User: The target is the NIF system FeS cluster assembly NifU N-terminal domain-containing protein from Mycoplasmopsis pullorum.

Target sequence: MHFNPNQAREIIMNNYSYVLKNKTILNQPTTVYSDSCADTLMYEITTQDEHISKIDFNAKGCAIFLASTKILFDLIQNKSFEEALKIIELFQIFVNQQRELNDEELSQISDLWVFYNVKTHLNRVNCALVSANEIKSKLI

Starting nanobody, numbered sequentially along the chain: EVQLVESGGGLVQAGGSLRLSCVASGITLGTNSNAWYRQPPGNERDWVATIINKLTLYADSVKGRFTVSRDNAKNTLYLQMNSLEPEDTATYYCWDERYNIWGQGTLVTVSS

Modelled complex:
């Protein structure tokens, strides 16, 4: 698979910019601080019958963290816990380059493909996975 | 009302072609990914093809024969199916990833 780096940067920038321009009202958010990126995530998950109905969040930090959070949260909304966990596990495999994903697996991670090259910097890998790791811990 | 409506299915001879359409209403296609799945008679639903912006992905069984595309102005997802084989016989479903919704399906029957 050959990923277009210009397209990846554009998608990252668009999602990063969306987070900077759009803040949401949170009632009783969970707050997460990243050890490696000085990133902050505040979020609320609404669930029904082991499905994620909605995830609201505000965040600040690096572009990789903000974009990955936005893309992941959009992707797992309206999914069952099982579906969301599968997406997260595939994303972890993908970003860490543990193996190549086949086309069906790439389809499941959707726009998270834009993080195909973050492993060139260990700090960027950690930023890309902050929200994935946090949500995984909540759904297990 | 939010819905996806597939059309273009039918009976076709092996080696033939069909073009499936999926028209969305109440939502806008193209904000995330859209996909085609198919359910052969008596079997589970199988992934066929996905479009994510300009990225297209295909099941191995359809690579080189099927092409997924999207026309955002018409709010329509397409599946061009060429060199059809009897094994392609299935009900084909359109899917929107953002809303996690499915169409009701369109039946494709490929005869020998």
């Amino acid at each position: 698979m050959h990923f277009n780096p210009n397209q990846a940067r554009e998608i990252i920038m668009n999602n990063y910019s969306y987070v900077l321009k759009n803040k949401t009202i949170l009632n009783q958010p969970t707050t997460v601080y990243s050890d490696s990126c000085a990133d902050t995530l505040m979020y609320e998950i609404t669930t029904q019958d082991e499905h994620i109905s909605k995830i609201d969040f505000n965040a600040k930090g690096c572009a990789i963290f903000l974009a990955s959070t936005k893309i992941l949260f959009d992707l797992i909304q309206n999914k069952s816990f099982e579906e969301a966990l599968k997406i997260i596990e595939l994303f972890q495999i993908f970003v860490n380059q543990q193996r190549e994903l086949n086309d069906e697996e790439l389809s499941q991670i959707s726009d998270l493909w834009v993080f195909y090259n973050v492993k060139t910097h260990l700090n960027r890998v950690n930023c890309a996975l902050v929200s994935a790791n946090e949500i995984k811990s909540k759904l297990i | 009302e939010v819905q996806l409506v597939e059309s273009g299915g039918g009976l076709v001879q092996a080696g033939g072609s069909l073009r499936l359409s999926c028209v969305a209403s109440g939502i806008t296609l193209g904000t995330n990914s859209n996909a085609w799945y198919r359910q052969p008679p008596g079997n589970e639903r199988d992934w066929v093809a996905t479009i994510i912006n300009k990225l297209t992905l295909y099941a191995d069984s359809v690579k080189g024969r099927f092409t997924v595309s999207r026309d955002n102005a018409k709010n329509t997802l397409y599946l061009q199916m060429n060199s059809l084989e009897p094994e392609d016989t299935a009900t084909y479903y359109c899917w929107d990833e953002r809303y996690n919704i499915w169409g009701q399906g369109t039946l494709v029957t490929v005869s020998s």

Reply: All structures here are modelled, so every binding effect is a prediction rather than a measurement.

User: Is binding lower or higher after p.Thr50Ser/p.Ile52Leu in the nanobody?

Reply: Much lower, the model predicts. In the starting CDR2, Thr50 hydrogen-bonds to and packs against target Ser107, while Ile52 rests on target Ser110. The mutant has no reliable pose, so neither change can be singled out. The starting sequence remains the working design.

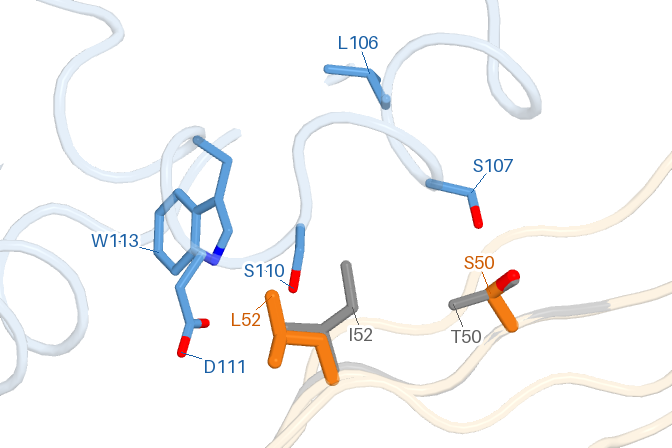
Old side chains are gray and new ones orange for p.Thr50Ser/p.Ile52Leu, overlaid on the earlier pose with target residues, including Ser107 and Ser110, in blue. These views use one predicted model apiece and draw its polar contacts as dashes; the text goes by what most predictions agree on, which may be fewer bonds.

User: I can only afford mutants that improve binding. Does p.Ser33Phe/p.Leu55Ile qualify?

Reply: It doesn't; predicted binding falls sharply. Ser33 in CDR1 only grazes target Ser110, and Leu55 in CDR2 lies against target Trp113. The mutant cannot be placed with confidence. A bulky ring may crowd that polar spot, or isoleucine may fit the tryptophan poorly.

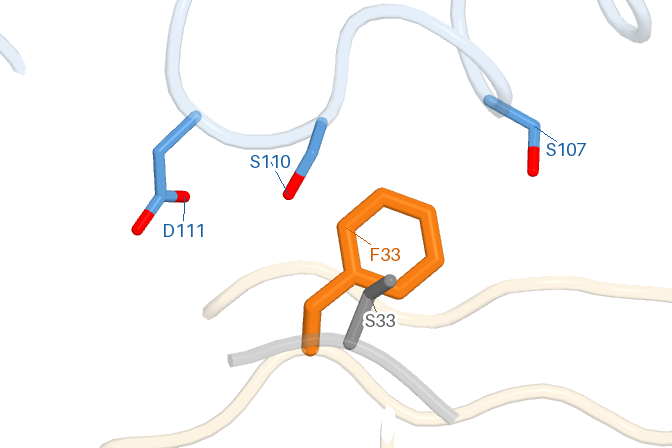
p.Ser33Phe is shown with target Ser107, Ser110 and Asp111.

User: Does p.Thr50Val tighten or loosen the complex?

Reply: It greatly loosens the modelled complex, leaving no dependable pose. Valine keeps threonine's shape but lacks its hydroxyl, which suggests that the hydrogen bond to target Ser107 matters. Serine keeps a hydroxyl and also fares badly, so the methyl may count too, though that mutant carries a second change.

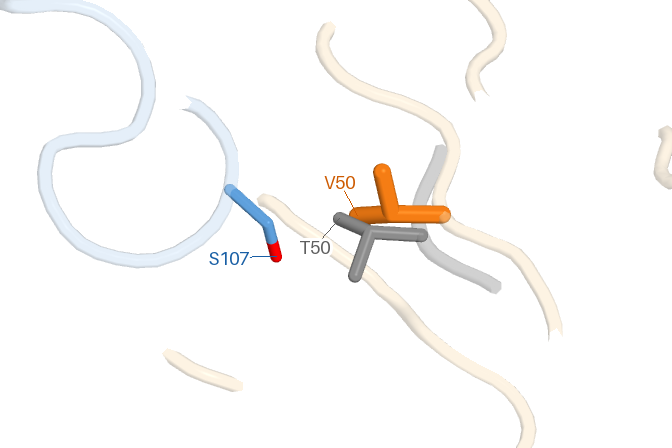
p.Thr50Val is shown with target Ser107.

User: Which direction does binding move with p.Ile52Arg/p.Asn53Ser?

Reply: Downward, in the prediction. Arg52 keeps the packing on target Ser110 and adds a salt bridge to target Asp111. Asn53 brushes target Gln7, Ile11 and Asp111, whereas Ser53 brushes only Gln7. Binder Asn100 gains packing on target Lys79, but binder Tyr58 loses its backbone hydrogen bond to target Asp103. The gains apparently fall short of the costs.

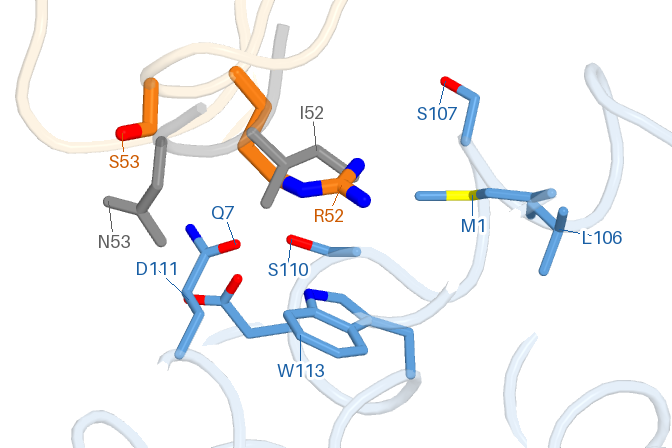
p.Ile52Arg/p.Asn53Ser is shown with target residues including Gln7, Ser110 and Asp111.

User: Is the p.Leu57Met/p.Glu97Met mutant going to bind worse?

Reply: Yes, it is predicted to bind far worse. Met57 in CDR2 retains leucine's packing on target Asp103, Leu106 and Ser107 and also reaches target Met1. Met97 in CDR3 keeps glutamate's contacts with target Leu75 and Lys79, adding target Gln108 and Ser110. Binder Tyr58 again loses its bond to Asp103, but the contacts don't explain so large a drop.

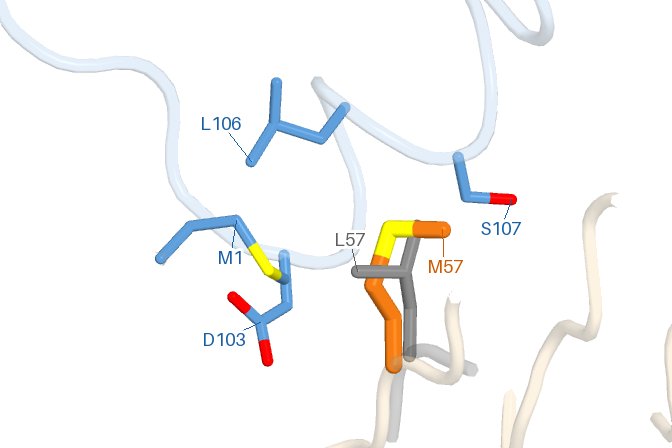
p.Leu57Met is shown with target Met1, Asp103, Leu106 and Ser107.

User: Is p.Asn53Lys/p.Arg98Tyr a gain or a loss?

Reply: Seemingly a large loss, going by the model. Asn53 makes only glancing contacts, while the backbone of Arg98 in CDR3 hydrogen-bonds to target Asn78. Tyrosine could in principle keep that bond, but without a trustworthy pose the cause stays open.

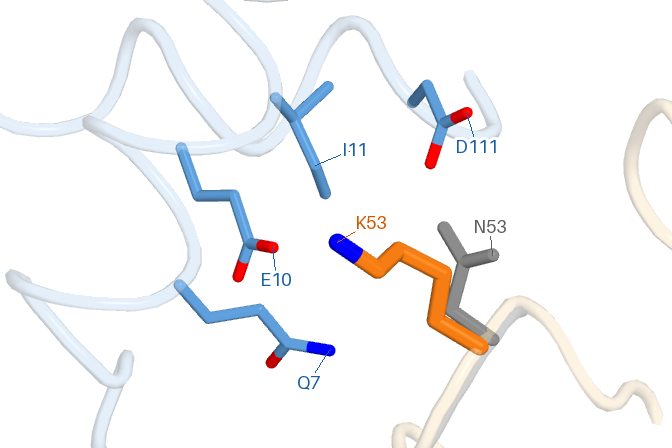
p.Asn53Lys is overlaid on the earlier pose with target Gln7, Glu10, Ile11 and Asp111.

User: Is binding lower or higher after p.Ser33Asn/p.Tyr99Asn?

Reply: Higher, as computed. Asn33 turns serine's faint contact with target Ser110 into a hydrogen bond, plausibly because its amide reaches farther. In CDR3, Tyr99 skims target Asn78, whereas Asn99 has no lasting contact, and binder Asn100 loses its bond to the Asn78 backbone. The two changes share the credit, and both enter the working design.

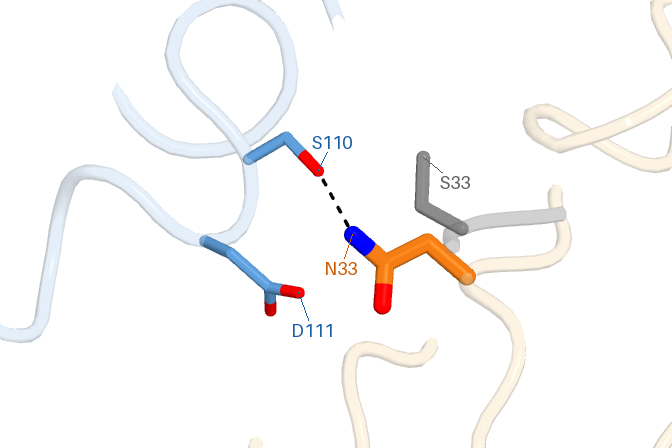
p.Ser33Asn is shown with target Ser110 and Asp111.

User: Does p.Ile52Arg/p.Tyr58Phe qualify as an improvement?

Reply: It doesn't; expected binding drops steeply. Arg52 again pairs with target Asp111 and packs on target Trp113 as well as Ser110. Phe58 preserves tyrosine's backbone bond to target Asp103. Binder Asn33 adds packing on Ser110, and binder Asn100 regains its bond to target Asn78. These contacts leave the loss unexplained.

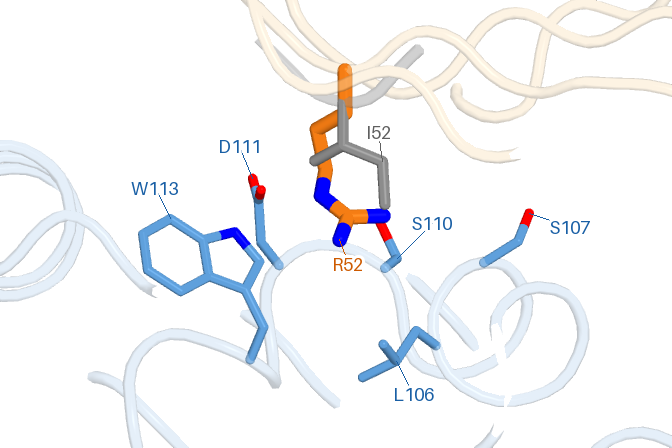
p.Ile52Arg is shown with target residues including Ser110, Asp111 and Trp113.

User: Does p.Ile52Thr/p.Leu57Glu tighten or loosen the complex?

Reply: It loosens the modelled complex considerably, and no convincing pose emerges. Both changes replace hydrophobic packing residues with polar ones. Glutamate would also put a negative charge where Leu57 meets target Asp103 and Leu106, so repulsion is a possible contributor.

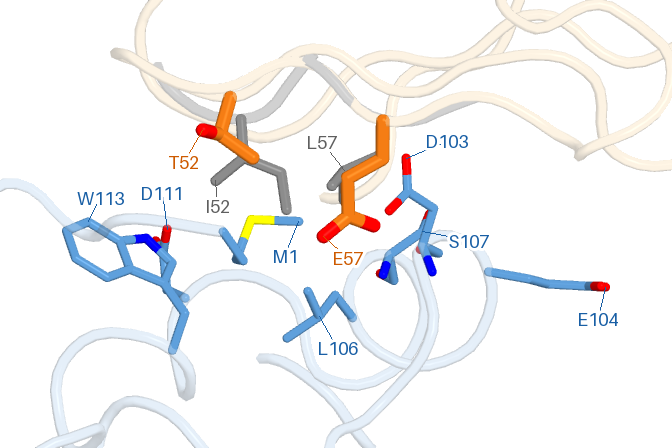
p.Ile52Thr/p.Leu57Glu is overlaid on the earlier pose with target residues including Asp103, Leu106 and Asp111.

User: Which way does binding move with p.Ile52Arg/p.Leu57Ile?

Reply: Far downward in the prediction, with no settled pose. Isoleucine branches closer to the backbone than leucine and may fit less well against target Asp103, Leu106 and Ser107. However, Arg52 also appears in two earlier losses, so position 57 cannot take the blame alone.

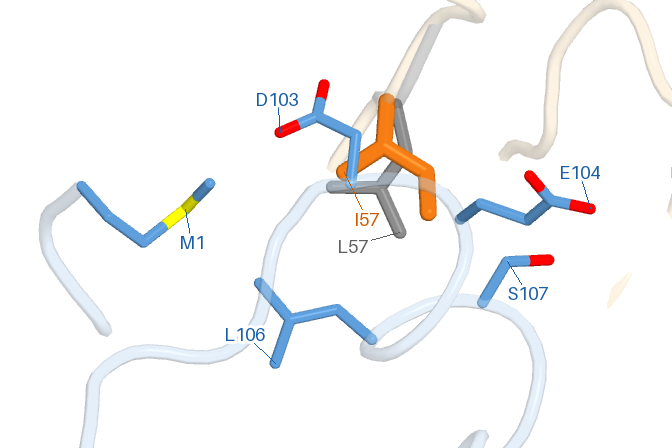
p.Leu57Ile is overlaid on the earlier pose with target residues including Asp103, Leu106 and Ser107.

User: Is the p.Glu97Ser mutant going to bind worse?

Reply: No, it is predicted to bind better. In the working design, Glu97 hydrogen-bonds to target Ser110. Ser97 instead bonds to target Lys79 through both backbone and side chain. Binder Trp95 gains packing on Lys79, Asn33 packs on Ser110, and the Arg98 backbone bonds to target Asn78. A small polar residue probably lets CDR3 settle against this target loop. The change joins the working design.

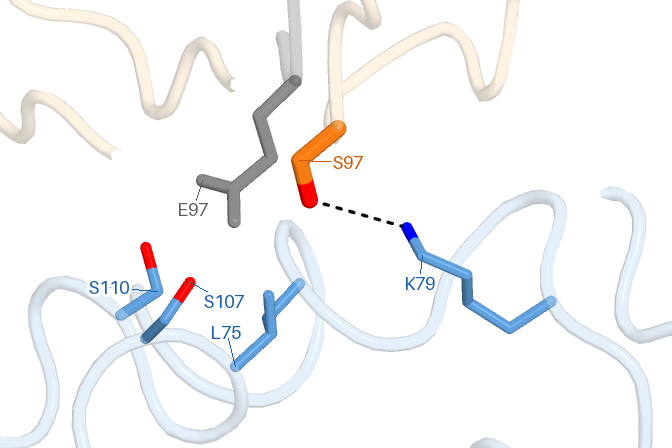
p.Glu97Ser is shown with target Leu75, Lys79, Ser107 and Ser110.

User: Is p.Ile52Val/p.Asn53Ala a gain or a loss?

Reply: A predicted loss. Val52 packs on target Ser110 and Asp111, as Ile52 now does, and Ala53, like asparagine, only skims the area around target Gln7 and Ile11. The contacts hardly differ, though the smaller side chains may fill the space less well.

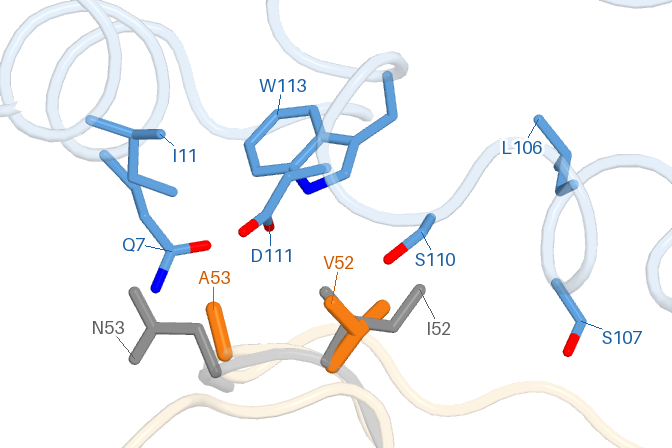
p.Ile52Val/p.Asn53Ala is shown with target residues including Gln7, Ile11, Ser110 and Asp111.

User: Is binding lower or higher after p.Ile52Leu/p.Leu55Glu?

Reply: Neither; the prediction is essentially the same. Leu52 stays on target Ser110 and trades target Asp111 for Trp113, while Glu55 leaves Trp113 for target Met1. Binder Tyr58 and Trp95 lose their respective contacts with target Asp103 and Lys79. Leu52 may compensate by covering the tryptophan. Neither change is kept.

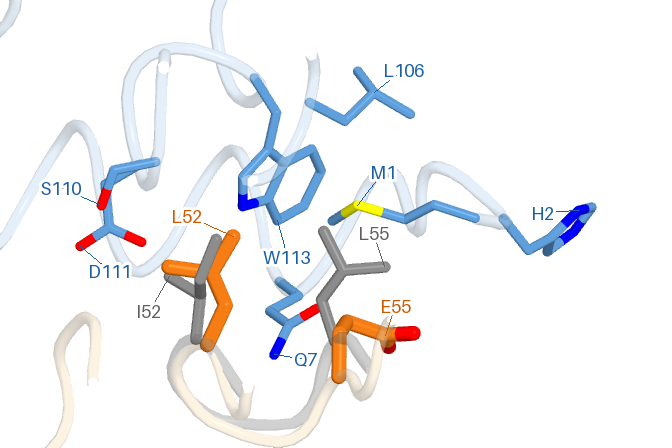
p.Ile52Leu/p.Leu55Glu is shown with target residues including Met1, Ser110 and Trp113.

User: Does p.Ile52Leu/p.Asn53Thr earn a place in my budget?

Reply: It does; predicted binding goes up. Leu52 keeps target Ser110 but gives up Asp111. Where asparagine barely reaches the target, Thr53 packs on Ile11 and hydrogen-bonds to Asp111 through backbone and side chain. Threonine's methyl and hydroxyl seem suited to this mixed patch, although its effect is not isolated.

Binder Lys54 also gains packing on Ile11, and binder Asn32 bonds to Ser110 and the target Asp74 backbone. Binder Asn33 and Tyr58 lose their respective bonds to Ser110 and target Asp103. Both changes enter the working design.

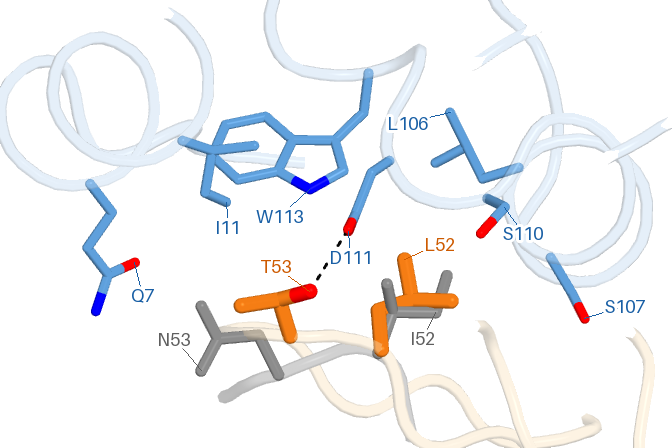
p.Ile52Leu/p.Asn53Thr is shown with target residues including Ile11, Ser110 and Asp111.

User: Does p.Leu52Val/p.Arg98Asn tighten or loosen the complex?

Reply: It loosens the modelled complex. Val52 keeps target Ser110 and adds Asp111. Arg98 packs against target Asp74 and forms a salt bridge with it, despite the like charge of target Lys70 nearby. Asn98 retains only the backbone bond to target Asn78, and binder Asn32 loses both its hydrogen bonds. The missing salt bridge may matter, but Val52 also features in an earlier loss. The working design stands.

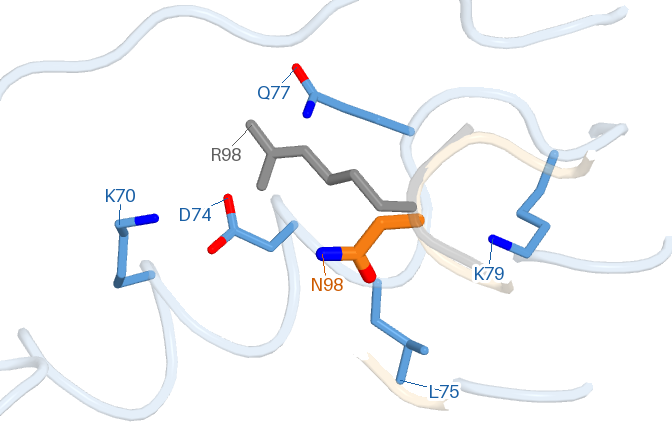
p.Arg98Asn is shown with target residues including Lys70, Asp74 and Lys79.

User: Which design is best overall, and what does this target want?

Reply: The best carries p.Ser33Asn/p.Ile52Leu/p.Asn53Thr/p.Glu97Ser/p.Tyr99Asn. It has a confidently modelled interface and is predicted to bind far better than the start.

Its sequence: EVQLVESGGGLVQAGGSLRLSCVASGITLGTNNNAWYRQPPGNERDWVATILTKLTLYADSVKGRFTVSRDNAKNTLYLQMNSLEPEDTATYYCWDSRNNIWGQGTLVTVSS

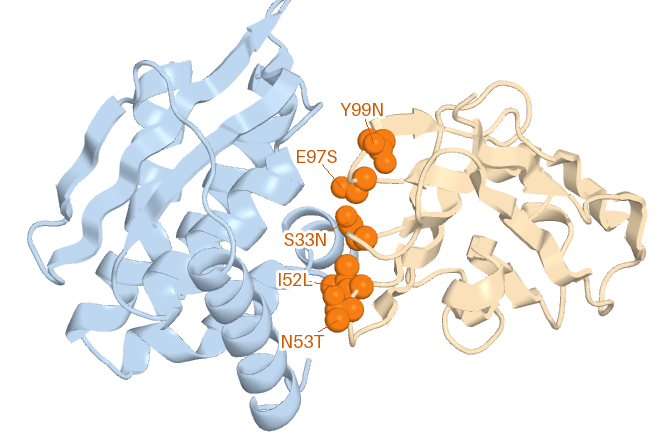
The whole final complex shows the target in pale blue and the binder in pale orange, with changed side chains as orange spheres.

Along the target helix bearing Asp103 and Ser107, the predictions favor keeping binder Thr50 for its hydrogen bond and Leu57 for packing, supported by framework Trp47 and the salt bridge from framework Lys63 to Asp103. Around target Ser110, Asp111, Ile11 and Trp113, they favor polar Asn32 and Asn33, hydrophobic Leu52 and Leu55, and Thr53, which both packs and hydrogen-bonds. In CDR3, they favor small, polar Ser97 beside target Lys79 and positive Arg98 against target Asp74, with Trp95 and Asn100 holding the target's Asn78–Lys79 loop.

The clearest thing to avoid is valine at binder position 50. Arginine, valine or threonine at 52, phenylalanine at 33, and replacements of Leu57 or Arg98 are also disfavored, though only as judged from paired changes. An extra contact, even a salt bridge, does not by itself mean better predicted binding.